Target, a BrnT family toxin from Hyphomicrobiales: MQHKYTWDEPKRVSNIEKHGIDFQDAVEVFSDPDALSFRSSAEHNEDRYLTIGRCNGRVITVVFTWRDEAIRLISARAARKEERQRYGP

Starting nanobody: QVQLVESGGGLVQPGGSLRLSCAASGFTFRNYIMNWYRQVPGQGLEWVTSIIHAGAAGYADSVKGRFTVSRDNPKSTVSLQMNSLKPEDTGVYYCMARSLLDDDDYHWGQGTQVTVSS

Predicted complex (target, then binder):
Amino acid sequence: MQHKYTWDEPKRVSNIEKHGIDFQDAVEVFSDPDALSFRSSAEHNEDRYLTIGRCNGRVITVVFTWRDEAIRLISARAARKEERQRYGP
Amino acid sequence: QVQLVESGGGLVQPGGSLRLSCAASGFTFRNYIMNWYRQVPGQGLEWVTSIIHAGAAGYADSVKGRFTVSRDNPKSTVSLQMNSLKPEDTGVYYCMARSLLDDDDYHWGQGTQVTVSS
């Protein structure tokens, strides 16, 4: 049985160190009814997406790609000013 | 009662198109990844596409560029537009809903037959 989320474990650790956000918590954005998603610029023949949503009361941005049926997290960070304005209050 | 009801299957010639639909009820649609899988004769179940509430979609390599998934959140429906169909696309297509909140919460439809033949 495939997990619905996957990530690179060293990247999960470095994301906590750099941004204070654990991928295990960041997946909360995918169940946020007010979340917004945008296609990011494609690189290396791989489509990437940004999802802006609420996690632990904060608005964050999760970068991900689809790996087969799984959502593969690439990074999670605090939303930028423009992204927060698009998300709303 | 959770229900997923697929429709739109049929017989089509190679190069043709079909649009499948899946009507969902009995659960909070936005909390689910919506998926299409297919059962090809003589092969196992194959993932085709997934789509989250906010509209980001993933596709199997074998269908990229030919198939487009969409979801209508107010109507609790998911659709699969299948273009440039090939005999290899023949199979039973299943709608599947997988909860974003609970790993053990998933539901399958009964399937709709797609046959691509001359």

The site includes the target's N-terminus, a stretch around F30 and S31, and strands bearing S37, F64 and W66. Target residues are labelled as such below; all others are the nanobody's, numbered sequentially. All structures and outcomes here are computed, not measured.

## Mutant 1

S50 rests against target W66, and D103 forms a salt bridge with target K4. What do S50D and D103Y do?

Prediction: A large loss against the start, with no reliable pose. Burying a charge beside tryptophan and removing the salt bridge could each contribute.

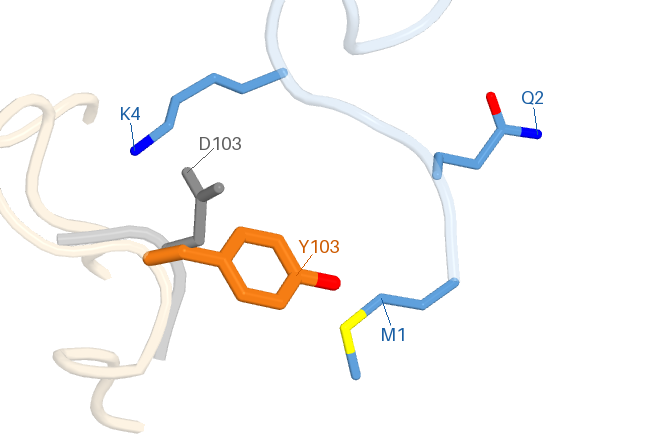
D103Y overlaid on the earlier pose, old side chain gray, new orange, and target M1, Q2 and K4 blue. Only one of the repeated predictions is pictured each time, with dashes for its possible hydrogen bonds; the discussion ignores those that don't recur across predictions.

## Mutant 2

In CDR2, A54 touches target A35, L36 and S37. How does A54P fare?

Prediction: It ranks higher and becomes the incumbent. Proline makes no consistent contact, but neighbouring H53 leaves target P33 to hydrogen-bond with target S37 and the target F30 backbone. A stiffer loop may redirect the histidine.

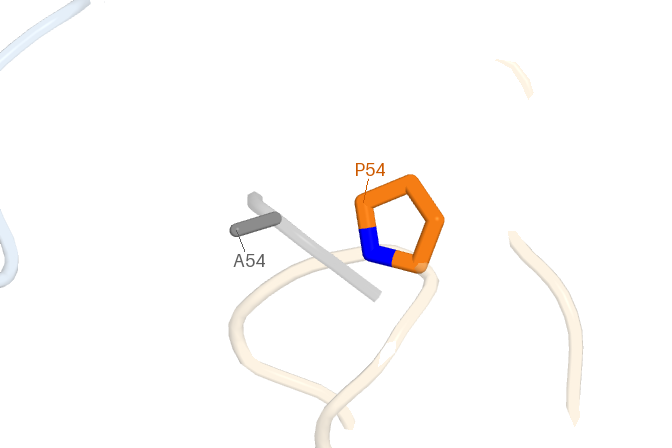
A54P with the old binder overlaid on the new pose, and no target residue near enough to draw.

## Mutant 3

H53 hydrogen-bonds to target F30 and S37, while G58 grazes target W66. What follows from H53N and G58A?

Prediction: The pair is strongly deleterious, and no dependable complex emerges. Position 58 may lack room for a methyl group, though neither change is tested alone.

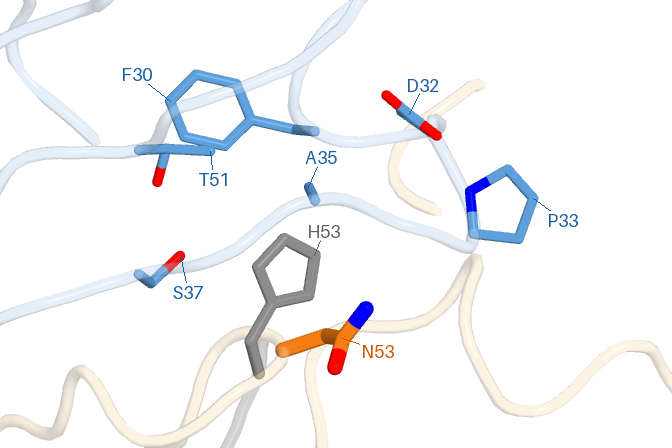
H53N among target F30, P33, A35 and S37.

## Mutant 4

G58 brushes target W66, and the backbone of CDR3's S99 hydrogen-bonds to target K4. What about G58S with S99G?

Prediction: The mutant ranks far lower, with an uncertain pose. Serine might crowd CDR2, or glycine might loosen CDR3.

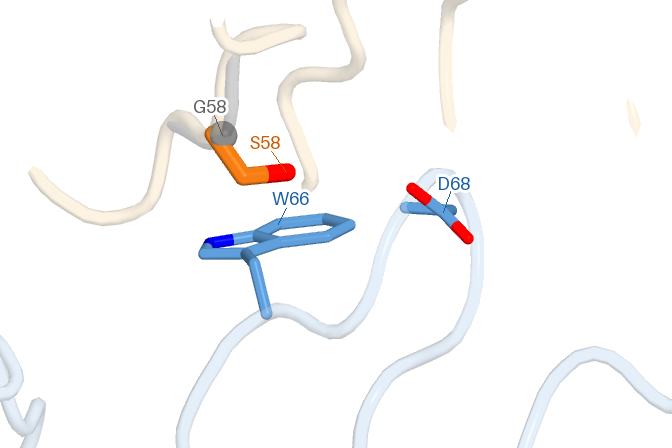
G58S overlaid on the earlier pose, near target W66 and D68.

## Mutant 5

I33 in CDR1 touches target K4. R98 in CDR3 contacts target M1 and K4 and hydrogen-bonds to the target Q2 backbone. How do I33F and R98N compare?

Prediction: The effect is strongly negative. F33 meets target W66 and I71, while N98 only skims target K4. The new aromatic packing apparently cannot replace the hold on the target's N-terminus.

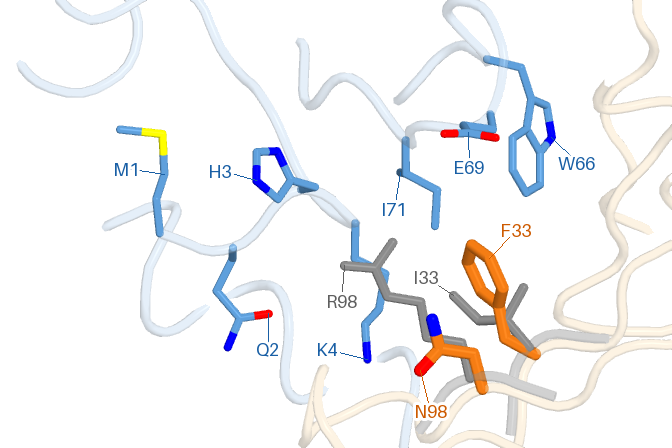
R98N and I33F with target M1, Q2, K4, W66 and I71.

## Mutant 6

I52 in CDR2 nestles among target F30, F64, W66 and I71; L101 in CDR3 touches target S31. What happens with I52M and L101Q?

Prediction: Modelled binding is greatly reduced, and the placement is unreliable. Flexible methionine may fit the aromatic patch poorly, or polar glutamine may weaken CDR3 packing.

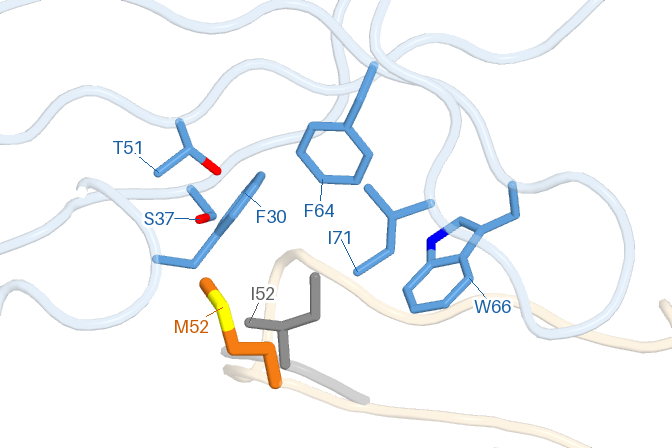
I52M overlaid on the earlier pose, amid target F30, F64, W66 and I71.

## Mutant 7

G58 lies at the edge of target W66, and CDR3's Y106 leans on target M1. What is the effect of G58I and Y106L?

Prediction: A large loss, without a settled pose. Bulky isoleucine could distort CDR2, although removing the tyrosine ring may also matter.

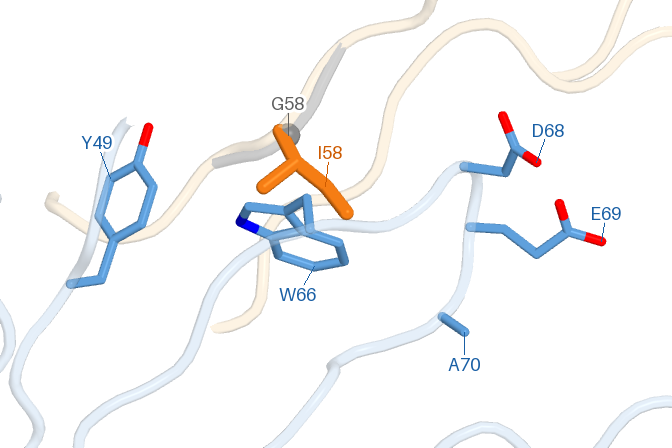
G58I overlaid on the earlier pose, near target Y49, W66 and D68.

## Mutant 8

R98 reaches target M1, Q2 and K4, while D103 hydrogen-bonds to target H3 and pairs with target K4. Where do R98Q and D103S rank?

Prediction: Lower than the incumbent. Q98 still lies against target K4, but S103 hardly reaches it. The lost contacts probably outweigh any relief of repulsion between arginine and lysine.

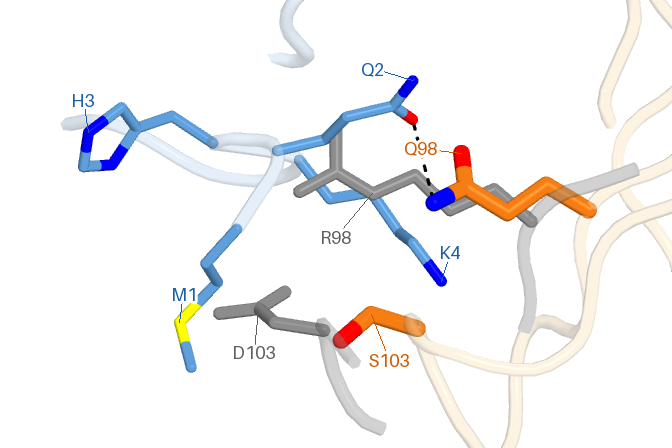
R98Q and D103S beside target M1 through K4.

## Mutant 9

I52 occupies the hydrophobic patch around target F30, F64 and W66. What does I52Y do?

Prediction: It is strongly deleterious. Tyrosine hydrogen-bonds to the target F30 backbone and trades target F64 for T51, while H53 loses its bonds to target F30 and S37. The larger ring seems to displace its neighbour.

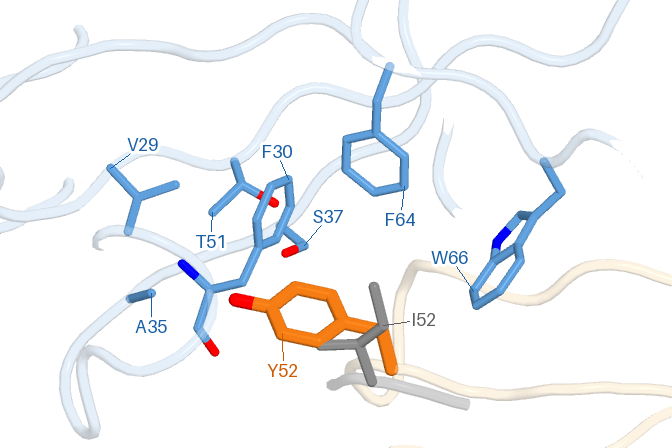
I52Y among target F30, S37, T51, F64 and W66.

## Mutant 10

H53 bonds to target F30 and S37. L100 in CDR3 touches target F30, and its backbone bonds to target Y5. How do H53N and L100F perform?

Prediction: About neutral, so the incumbent stays. N53 keeps only the target S37 bond, F100 adds target S31, and I33 and L101 gain target W66 and V27, respectively. Extra packing may offset the lost histidine contacts.

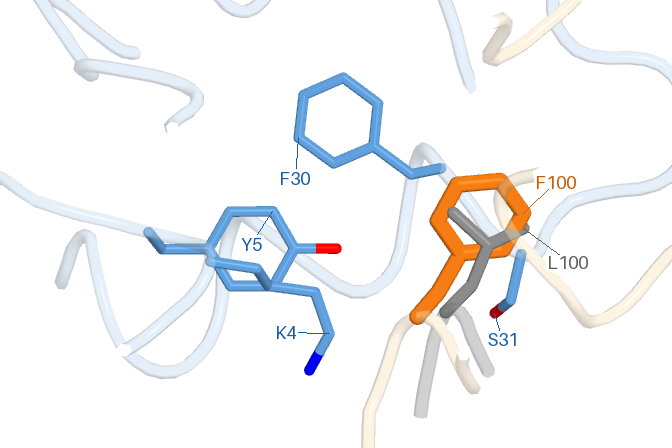
L100F with target K4, Y5, F30 and S31.

## Mutant 11

H53 engages target F30 and S37, and S99 bonds through its backbone to target K4. What if H53N comes with S99N?

Prediction: The pair is beneficial and joins A54P in the incumbent. N53 bonds to target S37, and N99 keeps the backbone bond. I33 and L101 again gain packing, while R98 loses both its target Q2 bond and its close approach to the charge of target K4. Comparison with mutant 10 suggests that S99N contributes, perhaps by reshaping CDR3.

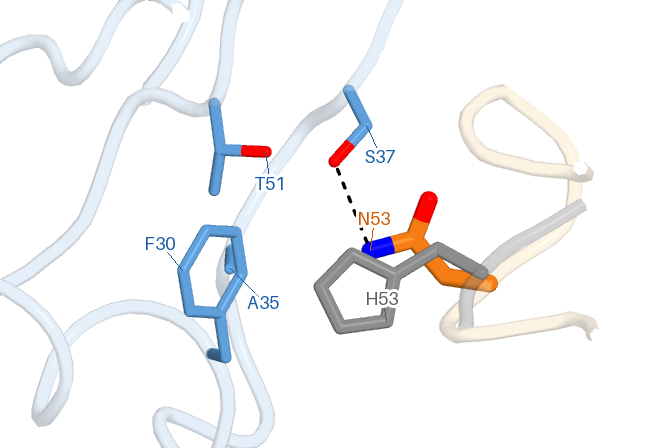
H53N beside target F30, A35, S37 and T51.

## Mutant 12

I52 contacts target F30, F64, W66 and I71, whereas CDR3's D102 scarcely meets target K4. What comes of I52T and D102N?

Prediction: The mutant ranks far lower and has no trustworthy pose. Threonine is plausibly too small and polar for this patch, though D102N may share responsibility.

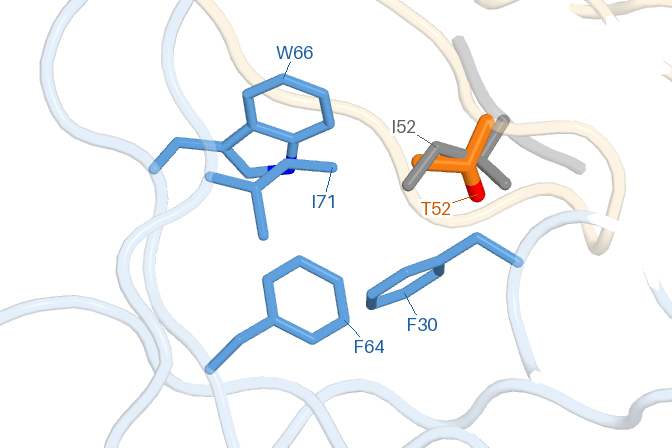
I52T facing target F30, F64, W66 and I71.

## Mutant 13

N53 bonds to target S37, and D103 holds target H3 and K4. How do N53Y and D103G fare?

Prediction: A steep loss, leaving the contacts uncertain. Tyrosine may crowd the CDR2 interface, while glycine removes a salt bridge and could slacken CDR3.

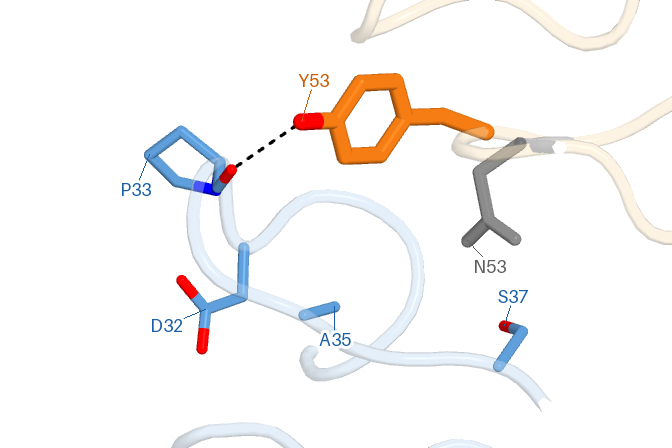
N53Y near target D32, P33, A35 and S37.

## Mutant 14

G58 skims target W66, and L101 lies against target V27 and S31. What do G58S and L101K bring?

Prediction: The effect is strongly negative, with no convincing complex. Lysine may suit the valine contact poorly. Every mutant replacing G58 has also lost its pose, which implicates that position without isolating it.

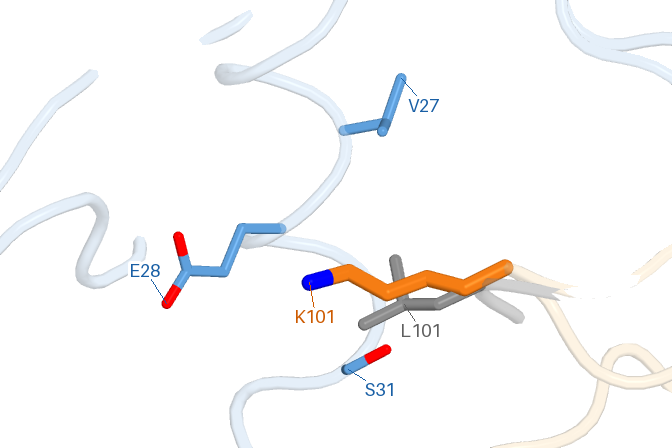
L101K beside target V27, E28 and S31.

## Mutant 15

L100 contacts target Y5, F30 and S31; D103 engages target H3 and K4. What about L100P with D103S?

Prediction: A gain, and both changes enter the incumbent. P100 preserves leucine's contacts, while S103 only brushes target M1 and Q2. N53 gains bonds to the target D32 and P33 backbone, and P54 meets target A35, though I33 and I52 shed some packing. Since D103S also appears in a lower-ranking mutant, proline's stiffening of CDR3 is a plausible but unproven cause.

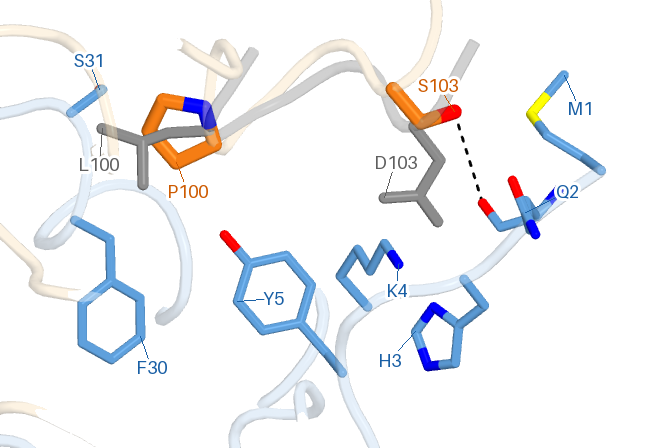
L100P and D103S with target M1 through Y5, F30 and S31.

## Mutant 16

N31 in CDR1 lightly touches target F30, S31 and P33, and R98 sits against the similarly charged target K4. What results from N31S and R98S?

Prediction: Computed binding is improved, making this the incumbent. The nanobody's S31 bonds to the backbone of target S31, S98 grazes target H3, and N35 gains a bond to that histidine. Reduced repulsion and the new hydrogen bonds may both help.

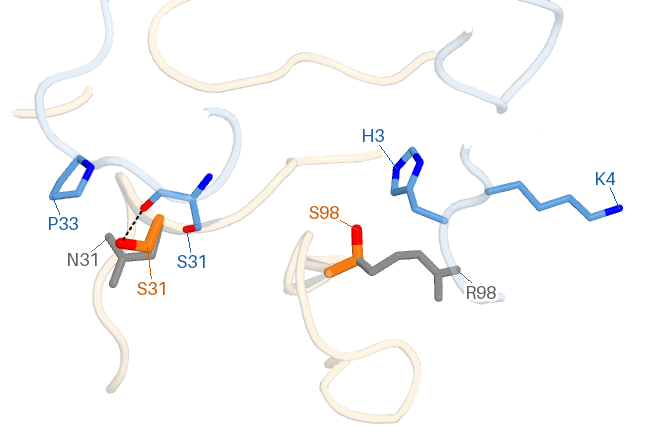
N31S and R98S with target H3, K4, S31 and P33.

## Mutant 17

S98 just reaches target H3, and L101 rests on target V27, E28 and S31. Where do S98E and L101F rank?

Prediction: Far lower, with no reliable placement. Glutamate may bring an awkward charge into the interface, or phenylalanine may be too bulky against the helix.

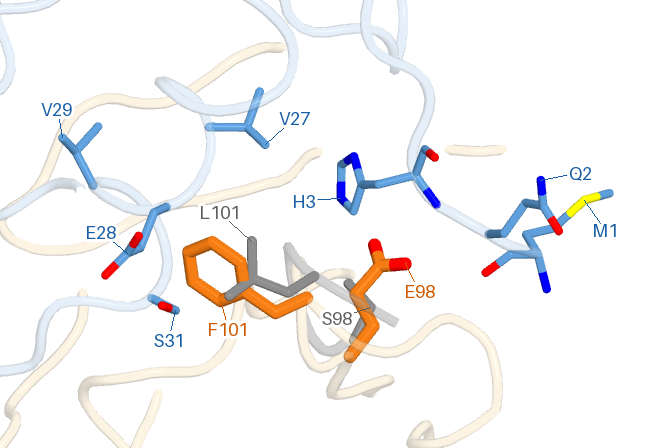
L101F and S98E overlaid on the earlier pose, near target H3, V27, E28 and S31.

## The resulting design

Mutant 16 is the best overall, ranking far above the start with a confidently predicted interface. It carries N31S, H53N, A54P, R98S, S99N, L100P and D103S.

Final sequence: QVQLVESGGGLVQPGGSLRLSCAASGFTFRSYIMNWYRQVPGQGLEWVTSIINPGAAGYADSVKGRFTVSRDNPKSTVSLQMNSLKPEDTGVYYCMASNPLDSDDYHWGQGTQVTVSS

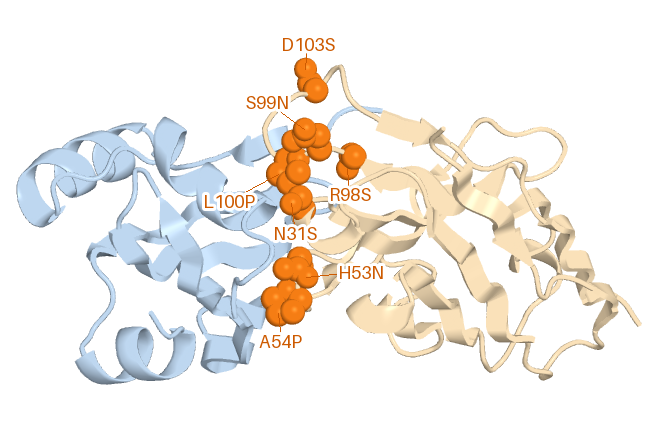
The final complex, target pale blue and binder pale orange, with changed side chains as orange spheres.

## What does this target want?

The predictions favor a medium-sized, branched hydrophobic residue, I52, against target F30, F64 and W66, and leucine at 101 along the target helix. They also favor proline at 54 and, within a paired change, at 100, probably to steady the loops.

Compact polar residues supply hydrogen bonds around this core: S31 and N53 to the target backbone from S31 to P33, and N35 and S103 to the target's N-terminus. Framework Y37 and W47 hold target E69. The salt bridge to target K4 is dispensable in the final setting.

The clearest thing to avoid is tyrosine at 52. On the weaker evidence of paired changes, the predictions also disfavor methionine or threonine there, replacing G58 or L101, tyrosine at 53, and acidic residues at 50 or 98.